The target is coenzyme PQQ synthesis protein D (PqqD) from Streptomyces.

Target sequence: MAFRLHRHVTAVTTDTGMVILDERTGGYFELNGTGSATLTALLNGASQEEAVHRLTAGTDATPAQAAADVNAFLADLARRGLGSLA

Starting minibinder sequence: MSEKEQKIAELKVKLYMAANEIIEEGGEPEVMRRILLETMKENGEEVKANPELAGDYAELLDSFEEFMIRFFSKYSSEVKEIMEEGRKFSQ

Predicted structure:
Amino acid sequence: MAFRLHRHVTAVTTDTGMVILDERTGGYFELNGTGSATLTALLNGASQEEAVHRLTAGTDATPAQAAADVNAFLADLARRGLGSLA
Amino acid sequence: MSEKEQKIAELKVKLYMAANEIIEEGGEPEVMRRILLETMKENGEEVKANPELAGDYAELLDSFEEFMIRFFSKYSSEVKEIMEEGRKFSQ
Repeated sequence: MAFRLHRHVTAVTTDTGMVILDERTGGYFELNGTGSATLTALLNGASQEEAVHRLTAGTDATPAQAAADVNAFLADLARRGLGSLA
Repeated sequence: MSEKEQKIAELKVKLYMAANEIIEEGGEPEVMRRILLETMKENGEEVKANPELAGDYAELLDSFEEFMIRFFSKYSSEVKEIMEEGRKFSQ
């Protein structure tokens, strides 16, 4: 199961993270830290399992906590109308 | 995403960030002109330095103008005039 942005949404990597732009509304918001890394990995074809693994590396997060965080993050993007699970 | 696609996306974000700044400052044509022309001047320098972007950037400006006219509908004439002027920076 893969995540993809809707066609009216542009994601741009920046020096500090990522900007996500909704071209229909003109709204945008910035991701930094793990949110940017997580979304970038998923958009480049990483599985959700691989994204979870990357989140647990070098941190105290358990795999269960990291999986919940990834799911909550993707659900929030979907709720905002920015993307969906494909 | 190719380097070209990434660069065009960066220019697109700068335009939409400018639109958001215009909204925050009241959305009047004087503000619109100042902010849009400065942004388009900066983007234009990038396009001149990277001529391979010119075609895609022109298409981006067409789409952005449509957004601006939709969002600032009572100032559509002013949007068109500003965009026409700003297009010269990437030529």

Every target–binder complex here is a computed model, and every binding outcome is a prediction drawn from such models, not a measurement.

## Variant 1

What happens when the starting binder, our first reference, takes M to S at position 1, A to E at position 9, F to Y at position 67 and R to Q at position 70?

Predicted affinity falls. Binder Y67 still rests against target T25 and G26, but the shorter Q70 loses arginine's hydrogen bond to the target's R24 backbone. Binder E9 now meets target T10, while binder K12 stops packing there. Either loss could matter.

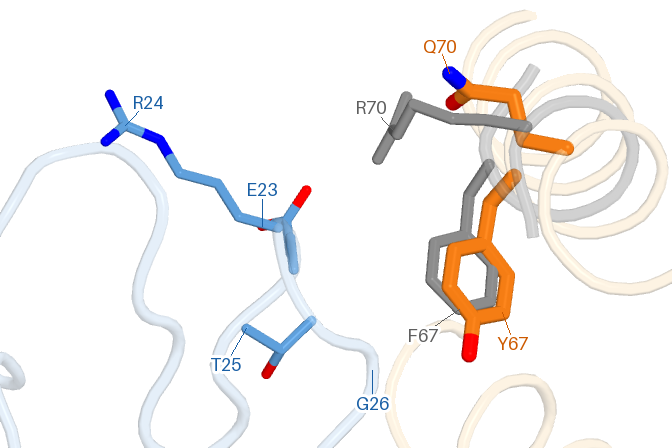
F to Y at position 67 and R to Q at position 70 near target R24–G26, with old side chains gray, new ones orange and target residues blue. Only one of the repeated predictions is pictured each time, with dashes for its possible hydrogen bonds; the discussion ignores those that don't recur across predictions.

## Variant 2

What about Y to V at position 16, N to S at position 20, F to L at position 67 and R to Q at position 70?

These edits are expected to reduce affinity greatly, and the binder cannot be placed reliably. In the reference, binder Y16 spans target L21, E23 and G26. Valine probably lacks that reach, though all four side chains shrink together.

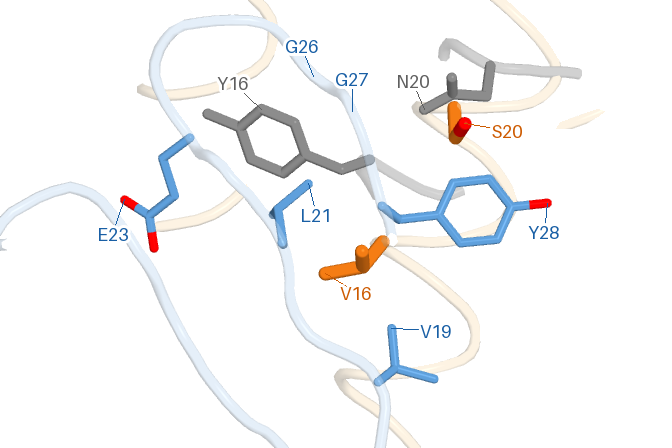
Y to V at position 16 and N to S at position 20, beside target L21, E23, G26 and Y28.

## Variant 3

How do Q to Y at position 6, Y to H at position 16 and N to Y at position 20 fare?

Predicted affinity falls steeply, leaving no dependable model of the complex. Binder Q6 and N20 normally hydrogen-bond to the target backbone at T13 and G26, respectively, and bulky rings may be poor substitutes for their amides.

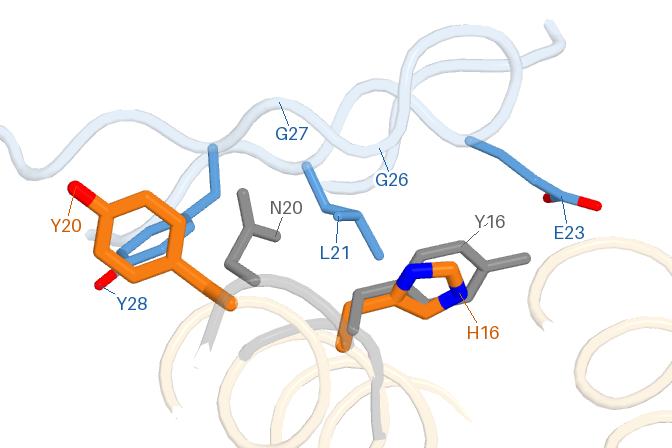
N to Y at position 20 and Y to H at position 16, facing target L21, G26 and Y28.

## Variant 4

What follows from Y to V at position 16, M to Q at position 17, F to L at position 67 and R to Q at position 70?

The set is predicted to be very harmful, and the binding mode becomes uncertain. Binder M17 covers target V19 and Y28 in the reference. Making it polar while shortening its neighbor plausibly strips away hydrophobic contact.

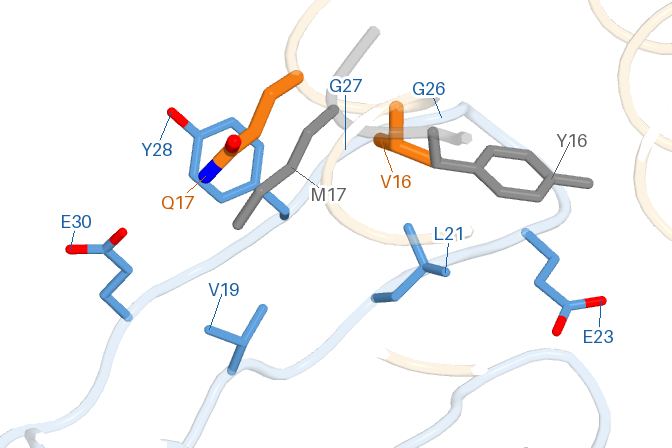
Y to V at position 16 and M to Q at position 17, near target V19, L21 and Y28.

## Variant 5

Where do Q to L at position 6, A to V at position 9, N to R at position 20 and F to Y at position 67 lead?

Predicted affinity falls sharply, with no trustworthy placement to inspect. Leucine's side chain cannot reproduce the hydrogen bond from binder Q6 to target T13, and arginine may be too long to replace binder N20 beside target G26.

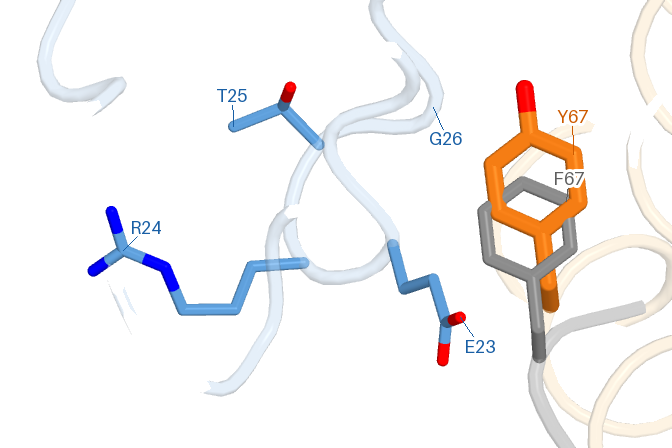
F to Y at position 67, alongside target E23–G26.

## Variant 6

What comes of V to S at position 13, M to I at position 17, N to Y at position 20 and F to L at position 71?

A large loss of affinity is predicted, and the model settles on no clear arrangement. Binder V13 ordinarily nestles among target V12, V19 and L21, a hydrophobic patch that serine probably suits less well. The other edits may share the blame.

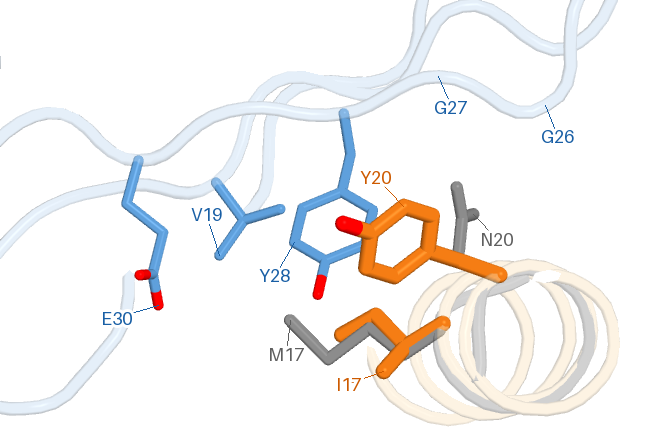
N to Y at position 20 and M to I at position 17, laid onto the reference's pose near target V19, G26 and Y28.

## Variant 7

How does the binder respond to M to Y at position 17, A to H at position 19, N to L at position 50 and F to K at position 71?

Predicted affinity rises, and this variant becomes the reference. Binder Y17 keeps methionine's contacts with target V19 and Y28 and adds a hydrogen bond to target E30. Binder K71 bonds to the backbone of target T25, which phenylalanine only grazed. Binder H19 brushes the same loop, while L50 stays off the interface. The new polar contacts may explain the gain.

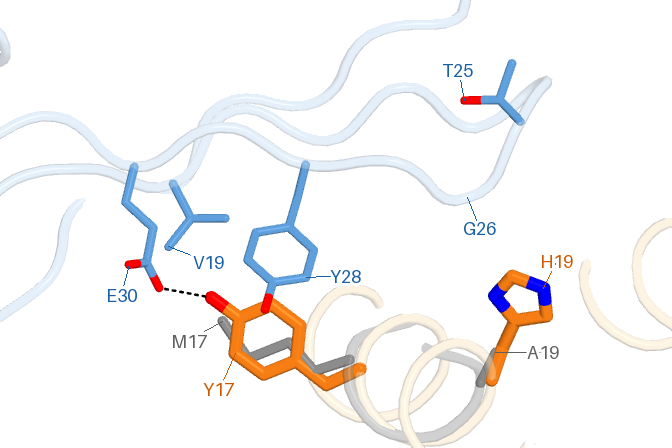
M to Y at position 17 and A to H at position 19, with target V19, G26, Y28 and E30.

## Variant 8

What do Q to D at position 6, Y to N at position 17 and K to R at position 71 do?

They are expected to reduce affinity severely, and the binder's position is unresolved. All three replace hydrogen-bonding residues, and asparagine is probably too small and polar to cover target V19 and Y28.

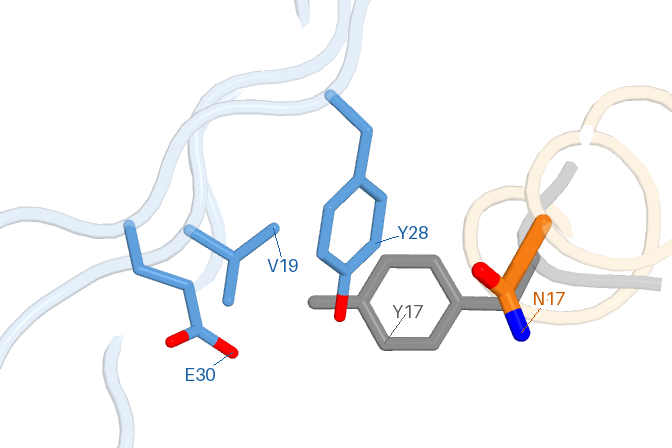
Y to N at position 17, near target V19, Y28 and E30.

## Variant 9

What is the effect of N to Q at position 20, E to D at position 66 and E to K at position 84?

The edits are predicted to be harmless but bring no clear gain, so the reference stays. Binder Q20 still lies against target Y28 but lacks asparagine's bond to target G26, where binder H19 now packs, perhaps compensating. The other two positions make no lasting target contact.

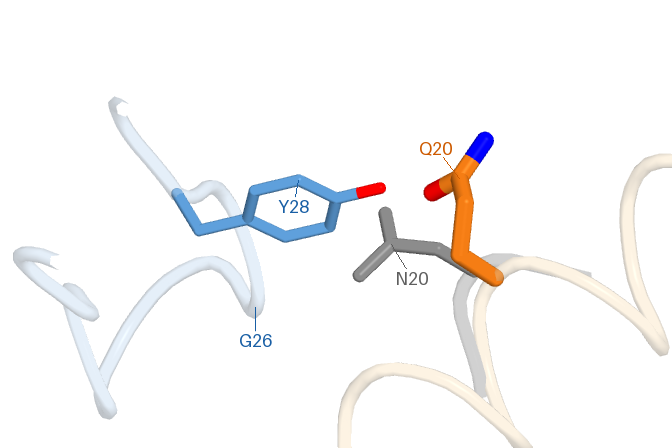
N to Q at position 20, beside target G26 and Y28.

## Variant 10

And if N to Q at position 20 comes with M to I at position 32 and F to Y at position 89?

Predicted affinity holds about level, and the reference is kept. Again the bond to target G26 gives way to packing by binder H19, and the accompanying edits lie off the interface.

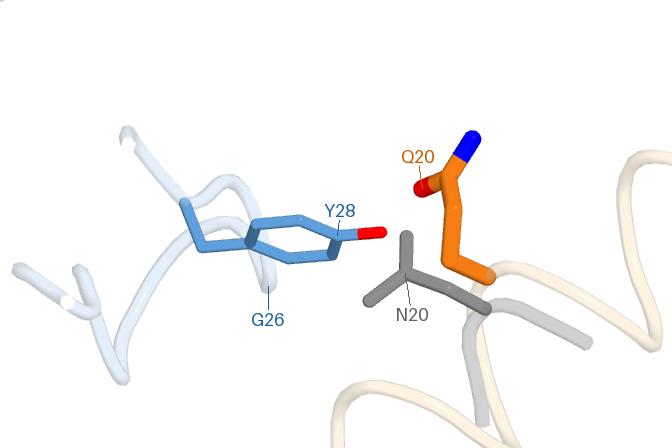
Target G26 and Y28 with N to Q at binder position 20.

## Variant 11

How about A to M at position 9, Y to E at position 17, N to V at position 20 and R to V at position 70?

This combination is predicted to be highly harmful and yields no credible complex. Glutamate would put a negative charge near target E30 and hydrophobic V19, while valine cannot supply binder N20's hydrogen bond. Both are plausible causes.

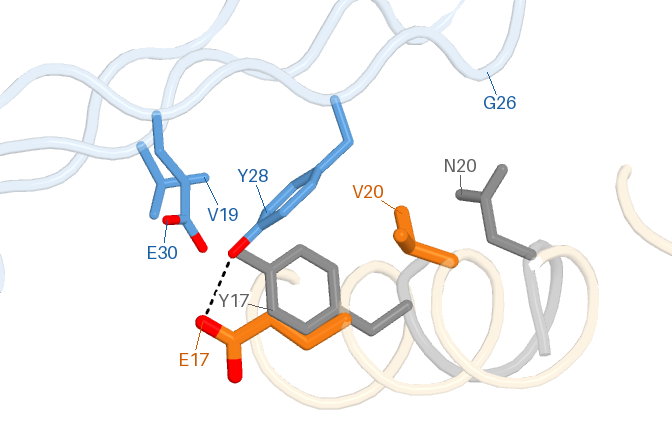
Y to E at position 17 and N to V at position 20, near target V19, G26, Y28 and E30.

## Variant 12

What results from V to I at position 13, Y to M at position 17, H to A at position 19 and K to M at position 71?

Little change in affinity is expected, and the reference stands. The hydrogen bonds to target E30 and T25 disappear, but the larger binder I13 reaches target L21 as well as V12 and V19. Extra hydrophobic contact may offset the polar losses.

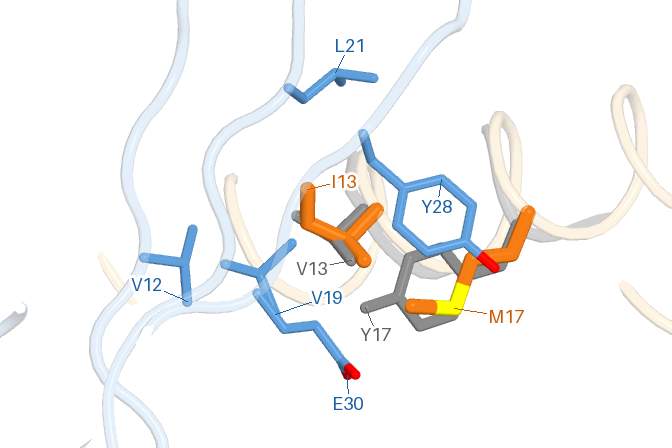
V to I at position 13 and Y to M at position 17, against target V12, V19, L21 and Y28.

## Variant 13

What happens with H to N at position 19, N to H at position 20 and F to Q at position 67?

Predicted affinity falls a long way. Binder Q67 gives up phenylalanine's packing against target T25 and G26 and merely skims target E23. Binder H20 retains target Y28 but loses the backbone bond, and binder N19 loses touch. Together these changes suggest a loosened hold on the target loop.

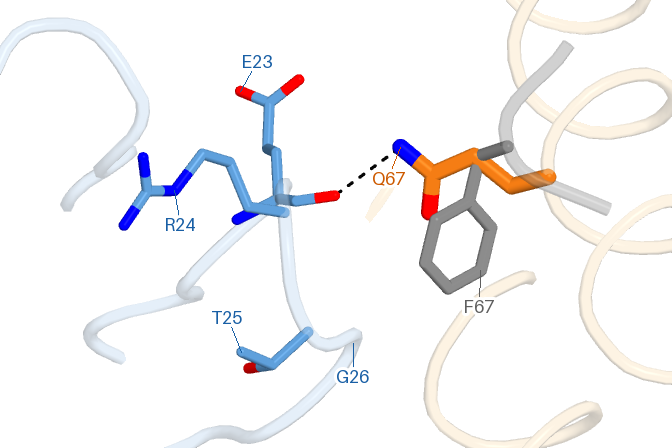
F to Q at position 67, next to target E23–G26.

## Variant 14

How do E to D at position 10, E to A at position 59, E to D at position 66 and F to M at position 67 play out?

They are expected to enhance affinity, and all carry forward into a new reference. Flexible, nonpolar binder M67 preserves the packing against target T25 and G26. Binder A9 and V13 gain packing against target V12 and L21, respectively, and binder H19 takes over N20's bond to target G26. Binder K12, however, lets go of target T10. These mixed shifts single out no edit.

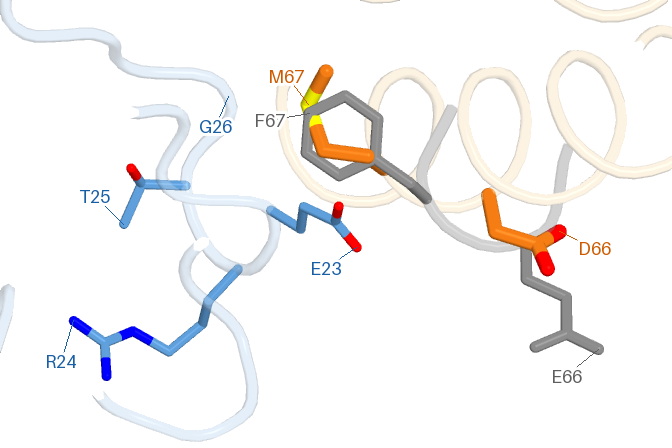
F to M at position 67 and E to D at position 66, near target E23–G26.

## Variant 15

What follows N to Q at position 20, E to K at position 24 and A to K at position 54?

The trio is predicted to be helpful, making this variant the reference. Binder Q20 keeps target Y28 and restores the bond to target G26, while binder Y16 gains one to the target's E23 backbone. Bonds from binder Y17 to target E30 and binder R70 to target E23 are lost. Neither lysine makes steady target contact, and glutamine brought no gain in earlier combinations, so its value may depend on context.

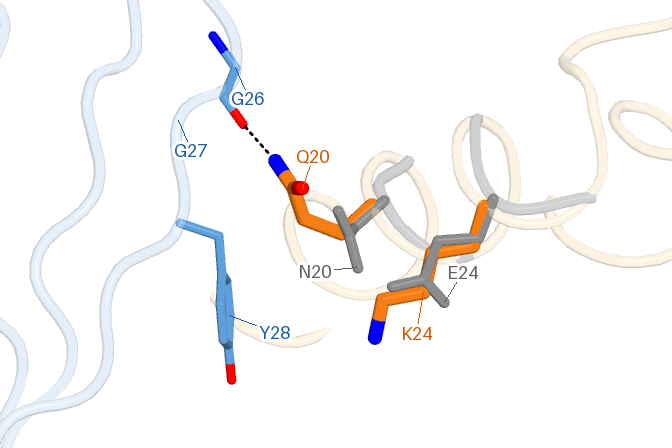
N to Q at position 20 and E to K at position 24, with target G26–Y28.

## Variant 16

What about M to I at position 1, A to D at position 9, V to W at position 13 and H to I at position 19?

Predicted affinity falls drastically, and no reliable pose emerges. Aspartate would press a charge against target V12, tryptophan may crowd target V12 and Y28, and isoleucine cannot make histidine's bond to target G26.

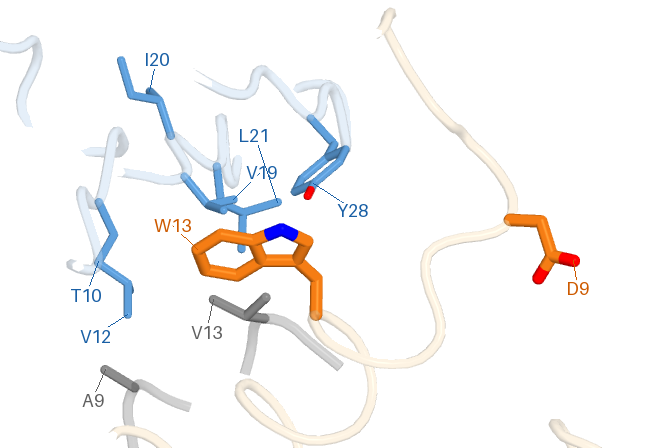
V to W at position 13 and A to D at position 9, around target V12, L21 and Y28.

## Variant 17

Where do Q to G at position 6, A to T at position 9, D to N at position 10 and V to S at position 13 leave the binder?

They are expected to reduce affinity, so the reference remains. Binder T9 and S13 still meet target V12, but glycine forfeits the bond to target T13. Binder Y16 also loses target L21, and binder Q20 its bond to target G26, suggesting that the disturbance spreads along the helix.

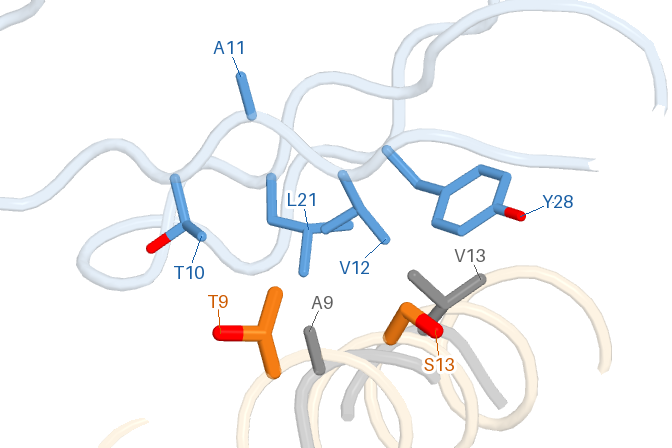
V to S at position 13 and A to T at position 9, near target V12, L21 and Y28.

## What PqqD wants from a binder

The best design is variant 15, which accumulates the edits of variants 7, 14 and 15. Its interface is confidently modeled, and its predicted affinity is far above the starting binder's.

Final sequence: MSEKEQKIADLKVKLYYAHQEIIKEGGEPEVMRRILLETMKENGEEVKALPELKGDYAALLDSFEDMMIRKFSKYSSEVKEIMEEGRKFSQ

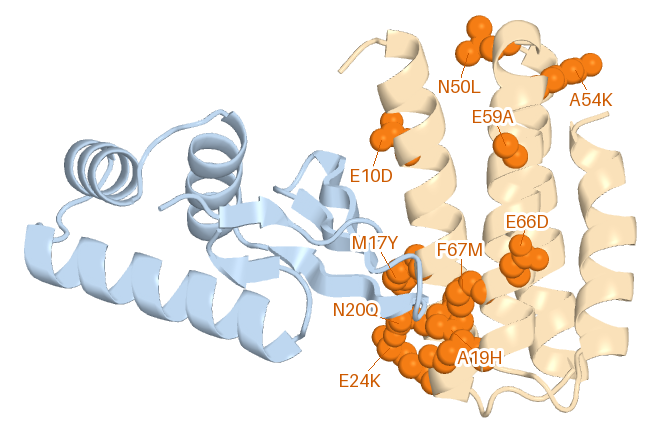
The final complex, with the target pale blue, the binder pale orange and side chains that differ from the start as orange spheres.

The predictions favor a first helix that lays nonpolar surface across the target's strands. That means small A9 and valine or isoleucine at position 13 against target V12, Y16 across target L21 and E23, and tyrosine or methionine at position 17 against target Y28. Binder K12 adds a salt bridge to target E23.

They also favor hydrogen bonds to the target's backbone: binder Q6 to target T13, H19 and Q20 to target G26, and, from the third helix, R70 to target R24 and K71 to target T25. Positions 19 and 71 appear negotiable. Binder position 67 does best with methionine or phenylalanine against target T25 and G26.

The predictions disfavor combinations that replace binder Q6, Y16 or R70, or that put an acid at position 9, serine or tryptophan at 13, an amide or acid at 17, an aromatic ring at 20 or glutamine at 67. Because every variant carries several edits, each preference remains an inference.